# A nanobody against a Rieske domain, residue by residue

The target was a Rieske domain-containing protein from unclassified Acidimicrobiaceae: MAIANQQSGPNPSKEWELLCGVSELENMEATRIEIDDLKLSVSKIDESIYVVSDMCTHANYSLSDGPLHAENLTIECWKHGAQFCLSTGAALTLPATRPLDTFPTEVHGENVYIYLPRKGNNE

The starting binder was this nanobody: QVQLQESGGGLVQAGGSLRLSCTTSGRTSSTGWVSWFRQAPGEEREFVGAIILSSGSTDYADSVKGRFTISRDNAKNTFYLQMNSLKTEDTAVYYCAAGNTSENYRGGNMMYWGQGTQVTVSS

Let's begin with the site. The binder's CDR1 lay along target residues Ile33 to Asp36, while CDR3 covered target Leu18 to Glu24. This surface mixed acidic side chains, hydrophobic patches and exposed strand backbone. Numbering is sequential along each chain rather than by an antibody scheme.

Every structure and binding change here was computed, and none was measured. Each mutant was compared with the reference, meaning the best design up to that point.

## CDR1 against the strand

Consider Thr31 to Ile. The binder's threonine rested against target Ile33 and Glu34 and hydrogen-bonded to the Glu34 backbone. Predicted affinity was greatly lowered, and the mutant could not be placed reliably. Isoleucine keeps the branching but adds bulk and lacks the hydroxyl, which probably mattered.

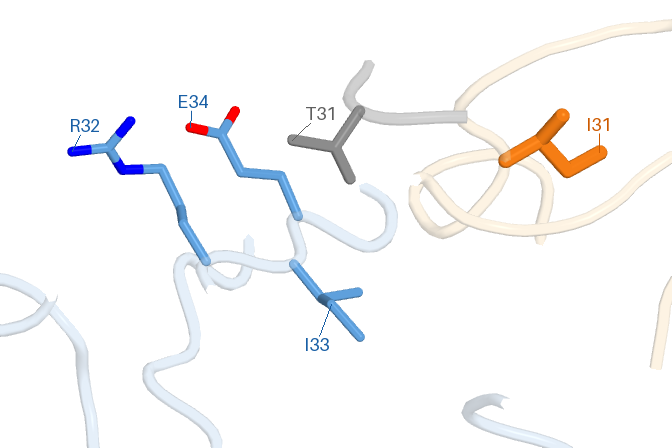
Thr31 to Ile, laid onto the earlier pose, with the old side chain gray, the new one orange, and target Arg32, Ile33 and Glu34 blue. The close-ups each come from a single predicted structure, whose polar contacts are dashed; the discussion ignores those that don't recur across predictions.

The next mutant took the same strand-bound Thr31 to Asp. Predicted affinity fell steeply, again without a trustworthy pose. A carboxylate cannot donate threonine's hydrogen bond, and target Glu34 may have repelled it.

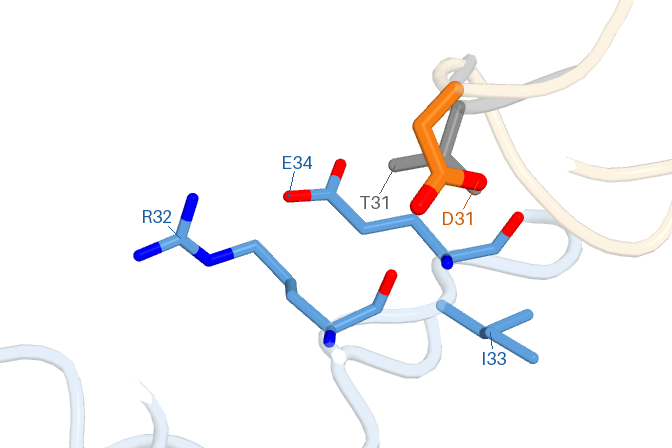
Thr31 to Asp, laid onto the earlier pose beside target Arg32, Ile33 and Glu34.

## CDR3 around target Glu24

Thr101 to Ser altered a residue that hydrogen-bonded to target Glu24 and leaned against both it and Ile33. The replacement produced a loss in predicted binding, and the pose was uncertain. Serine keeps the hydroxyl, so the methyl group presumably helped with packing or orientation.

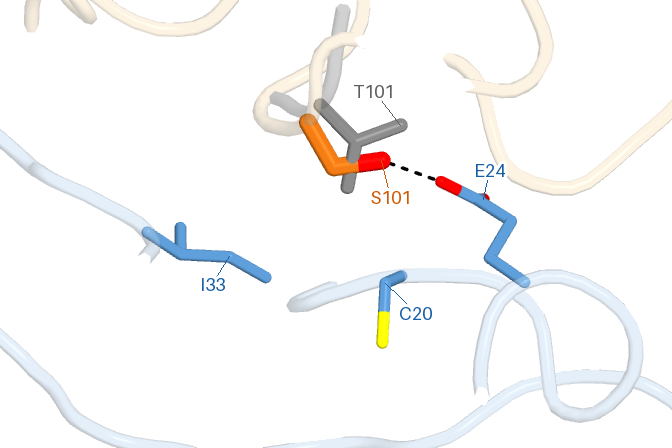
Thr101 to Ser, with target Cys20, Glu24 and Ile33.

Now consider Glu103 to Lys, where the glutamate only grazed target Glu24. Predicted affinity was raised, and this became the reference. The lysine lay against Glu24 and formed a salt bridge with target Glu26. Reversing the charge likely turned repulsion into attraction.

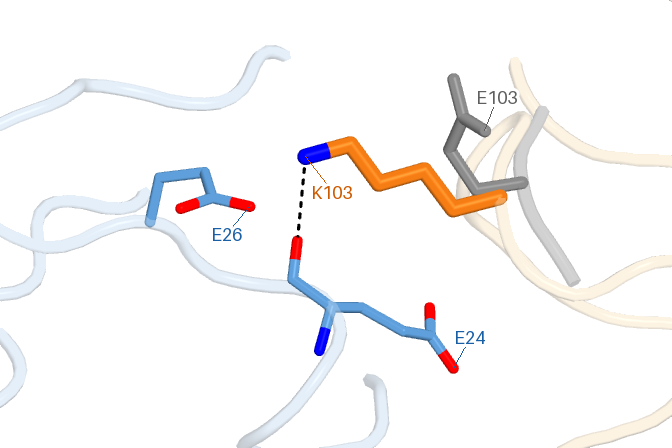
Glu103 to Lys, with target Glu24 and Glu26.

## Polar contacts in both loops

Ser29 to His replaced a side chain hydrogen-bonded to the backbone of target Glu34. Modelled affinity fell. Histidine touched target Ile35 instead, and binder Thr28 lost its side-chain bond to target Asp36. The new packing apparently did not repay the lost hydrogen bonds.

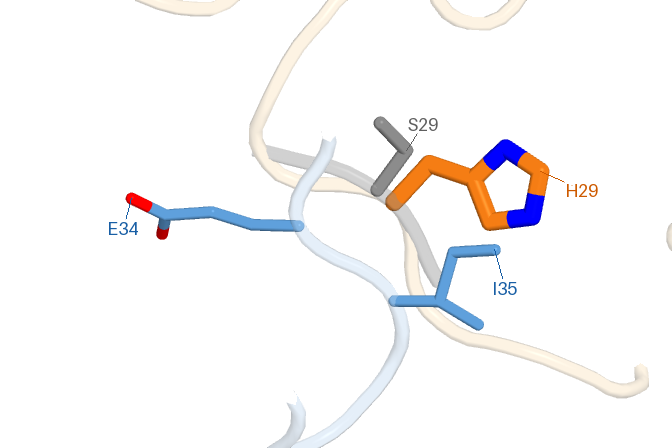
Ser29 to His, with target Glu34 and Ile35.

Asn104 to His changed a residue that brushed target Ser23 and Glu24. Introduced into the reference, it weakened predicted binding. The histidine settled against Glu24, and the contacts did not explain the loss.

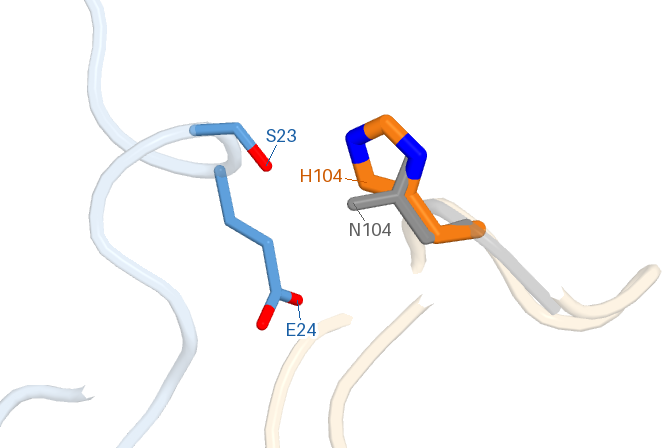
Asn104 to His, with target Ser23 and Glu24.

Take Thr28 to Leu. This threonine hydrogen-bonded to target Asp36 through both backbone and side chain. Computed affinity was sharply lowered, and no dependable pose emerged. Leucine offers a carboxylate no hydrogen bond, and may also have crowded the backbone pairing.

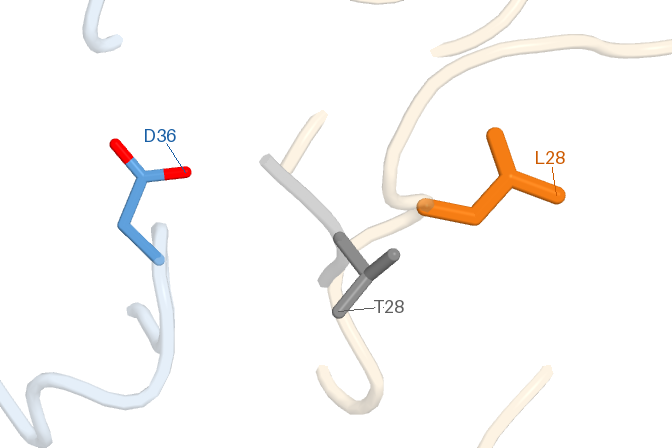
Thr28 to Leu, with target Asp36.

## The patch at target Leu18

One mutant combined Trp33 to Ala with Tyr112 to Phe. The binder's tryptophan had no lasting target contact, while the tyrosine lay against target Leu18 and hydrogen-bonded to its backbone. Predicted affinity rose, and both replacements were carried forward. Ala33 stayed clear of the target, and Phe112 kept the Leu18 packing. Binder Thr31 gained contact with target Arg32, and binder Met111 with target Gly21. This comparison alone could not divide the credit.

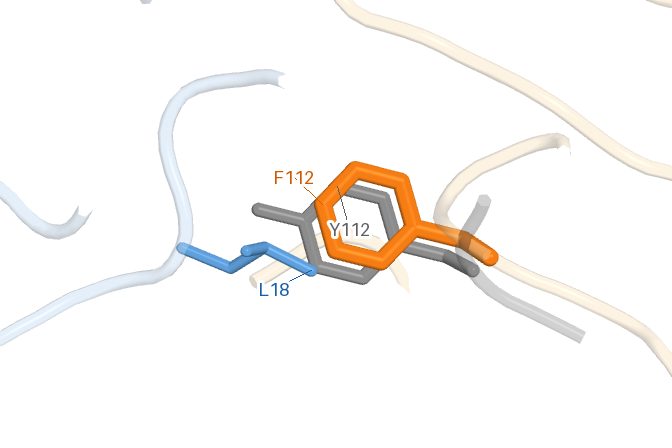
Tyr112 to Phe, with target Leu18.

Phe112 to Tyr then restored the hydroxyl on the ring beside target Leu18, keeping Ala33. It produced a large loss in predicted binding. Tyrosine scarcely reached Leu18, and binder Arg27 lost its salt bridge to target Glu17. So phenylalanine mattered, at least alongside Ala33, perhaps because a plain ring sat better against leucine.

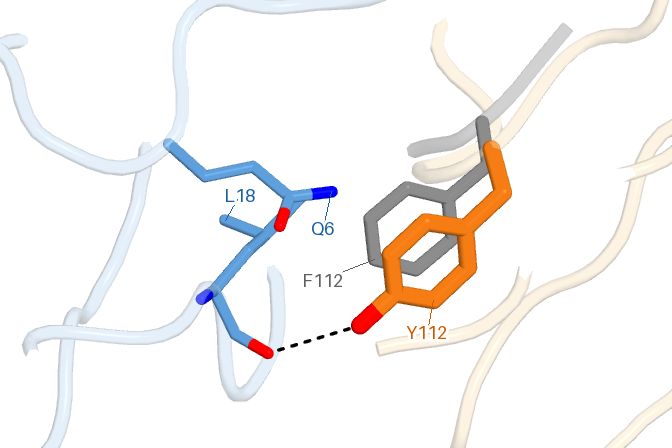
Phe112 to Tyr, with target Gln6 and Leu18.

## The acidic edge and the surface around target Ile35

Consider Ser30 to Gln, at a serine hydrogen-bonded to target Glu34. Predicted affinity was lowered a great deal. The pose shifted, with glutamine reaching target Ile35 and the Leu18 backbone, while binder Gln1 and Arg27 lost contacts with target Glu17. The longer side chain probably could not fit the original arrangement.

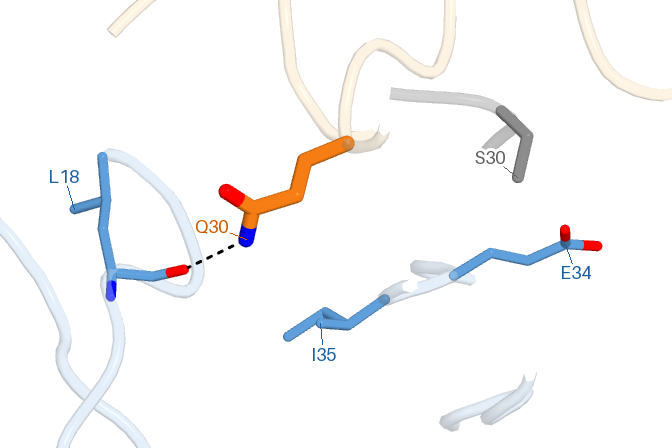
Ser30 to Gln, with the old binder laid onto the new pose beside target Leu18, Glu34 and Ile35.

Next came Arg27 to Tyr. The arginine formed salt bridges with target Glu17 and Asp36, bonded to the Pro117 backbone, and touched Ile35, Leu116 and Lys119. Modelled affinity fell far below the reference. Tyrosine found no stable partner, and binder Thr28 lost its backbone pairing with Asp36. A neutral ring seemingly could not replace a long cation between acids.

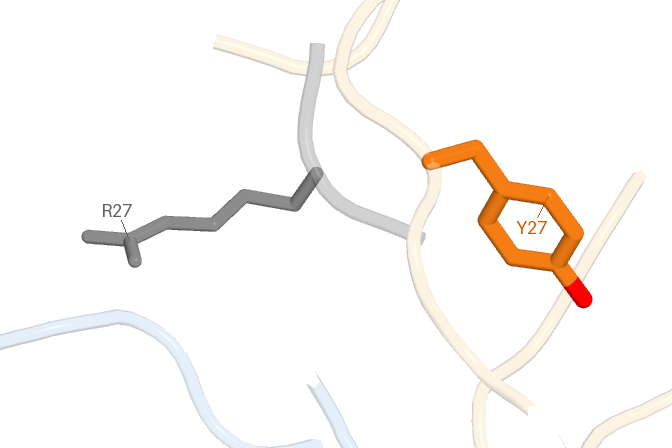
Arg27 to Tyr, with the old binder laid onto the new pose and no target residue near enough to draw.

Asn100 to Phe was paired with Phe112 to Val. The asparagine bonded to the backbone of target Leu19 and touched Ile35, and Phe112 rested on target Leu18. Together they produced a loss in predicted binding. Phe100 contacted target Leu19, Ile33 and Ile35, but the hydrogen bond was gone and Val112 hardly met Leu18. Either replacement could have been responsible.

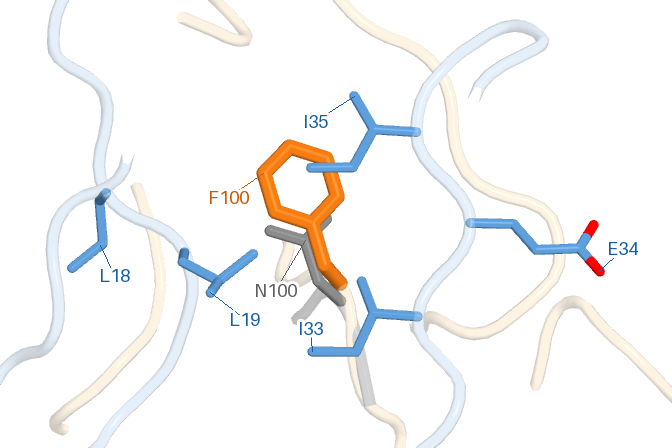
Asn100 to Phe, with target Leu18, Leu19, Ile33, Glu34 and Ile35.

Now take Thr28 to Leu in this newer reference, where threonine still held target Asp36. Predicted affinity was greatly lowered. Leucine made no persistent contact, and binder Gln1 and Arg27 let go of target Glu17, suggesting that Thr28 helped position its neighbours.

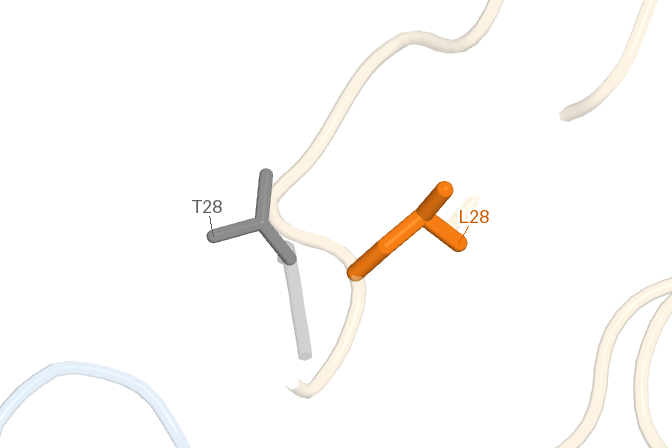
Thr28 to Leu, with the old binder laid onto the new pose and no target residue near enough to draw.

Ser29 to Tyr revisited the serine bonded to the backbone of target Glu34. Computed affinity fell sharply. In a shifted pose, tyrosine touched target Ile35 and bonded to the Leu18 backbone, while binder Arg27 lost target Leu116, Pro117 and Lys119. As with histidine, a ring was probably too large here.

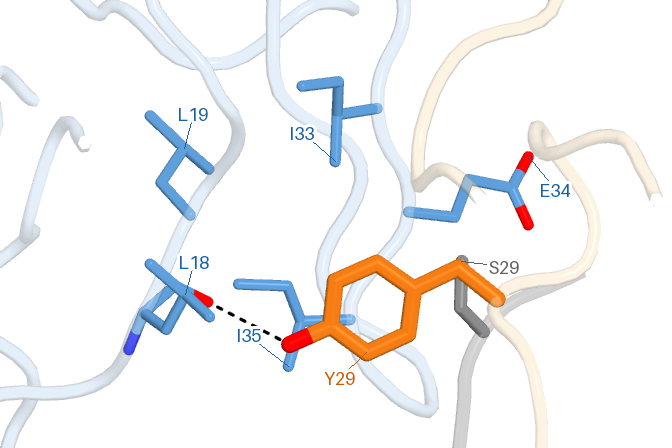
Ser29 to Tyr, with target Leu18, Leu19, Ile33, Glu34 and Ile35.

## The base of CDR3

Gly99 to Asn added a side chain where there had been no regular target contact. It produced a gain in predicted binding and joined the reference. Asparagine lay against target Glu24, plausibly filling unused space without adding negative charge.

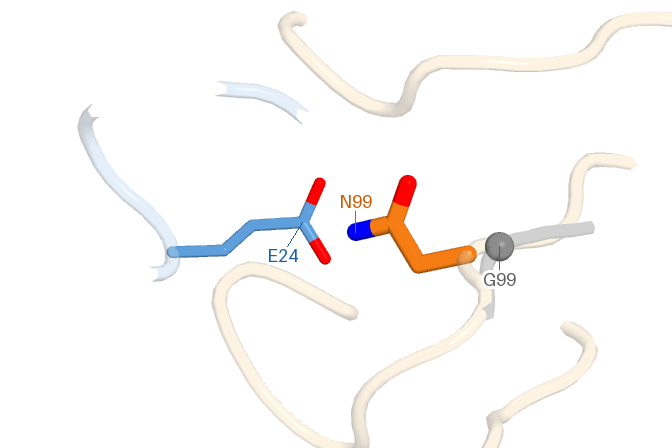
Gly99 to Asn, with target Glu24.

## Along CDR1

Consider Gly26 to Leu together with Arg27 to Ile. The glycine skimmed target Asp36, and the arginine bridged Glu17 and Asp36. Predicted affinity was much lowered. Neither new residue held the target, and binder Thr28 lost its backbone bonds to Asp36. Losing arginine was a likely cause, given the tyrosine mutant, though Leu26 may have contributed.

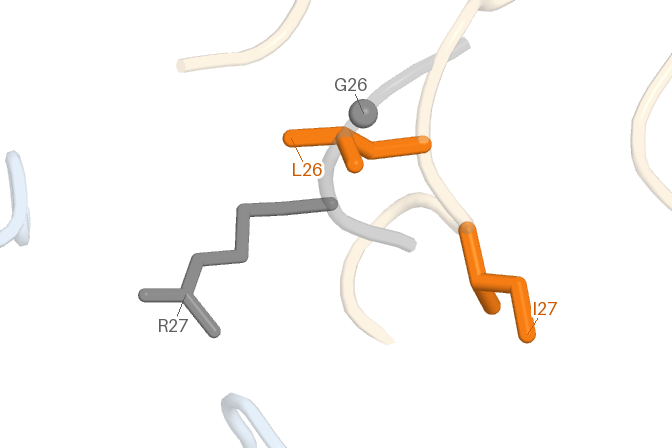
Gly26 to Leu and Arg27 to Ile, with the old binder laid onto the new pose and no target residue near enough to draw.

Thr31 to Ile returned, with the binder's threonine now touching target Arg32, Ile33 and Glu34 and still bonded to the Glu34 backbone. Predicted affinity fell steeply, and the pose was unresolved. The changes elsewhere had apparently not relieved the need for threonine.

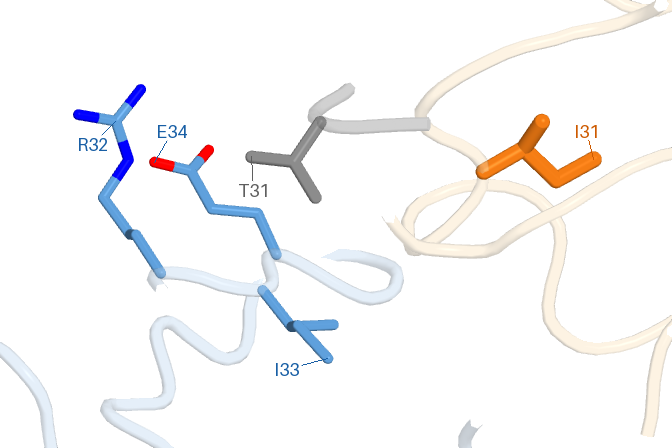
Thr31 to Ile, laid onto the earlier pose beside target Arg32, Ile33 and Glu34.

## The whole interface

The best design carried Trp33 to Ala, Gly99 to Asn, Glu103 to Lys and Tyr112 to Phe. Its predicted binding was far better than the start's, with a confidently modelled interface. Lys103 still touched target Glu24, although its salt bridge to Glu26 no longer appeared.

Its sequence was: QVQLQESGGGLVQAGGSLRLSCTTSGRTSSTGAVSWFRQAPGEEREFVGAIILSSGSTDYADSVKGRFTISRDNAKNTFYLQMNSLKTEDTAVYYCAANNTSKNYRGGNMMFWGQGTQVTVSS

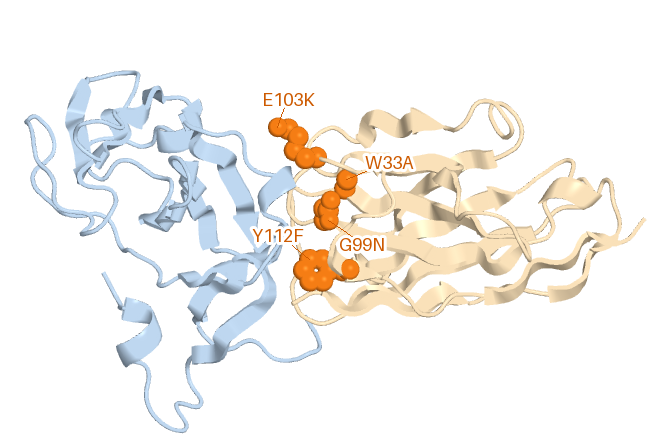
The final complex, with the target pale blue, the binder pale orange and the side chains that differ from the start as orange spheres.

So what did this target want? In the binder's CDR1, the predictions favored arginine at 27, between target Glu17 and Asp36, followed by small hydroxyl-bearing residues at 28 to 31, hydrogen-bonded to target Glu34 and Asp36. Every replacement tried in that stretch weakened predicted binding.

In CDR3, they favored asparagine at 99, threonine at 101 and lysine over glutamate at 103, all around target Glu24. Asparagine was preferred to histidine at 104, and Asn100 kept its backbone bond, though it was never tested alone. Against target Leu18, they favored phenylalanine at 112, in a binder carrying Ala33. The things to avoid, by these predictions, were extra bulk along the CDR1 strand contact, loss of the arginine, and negative charge facing the target's acids.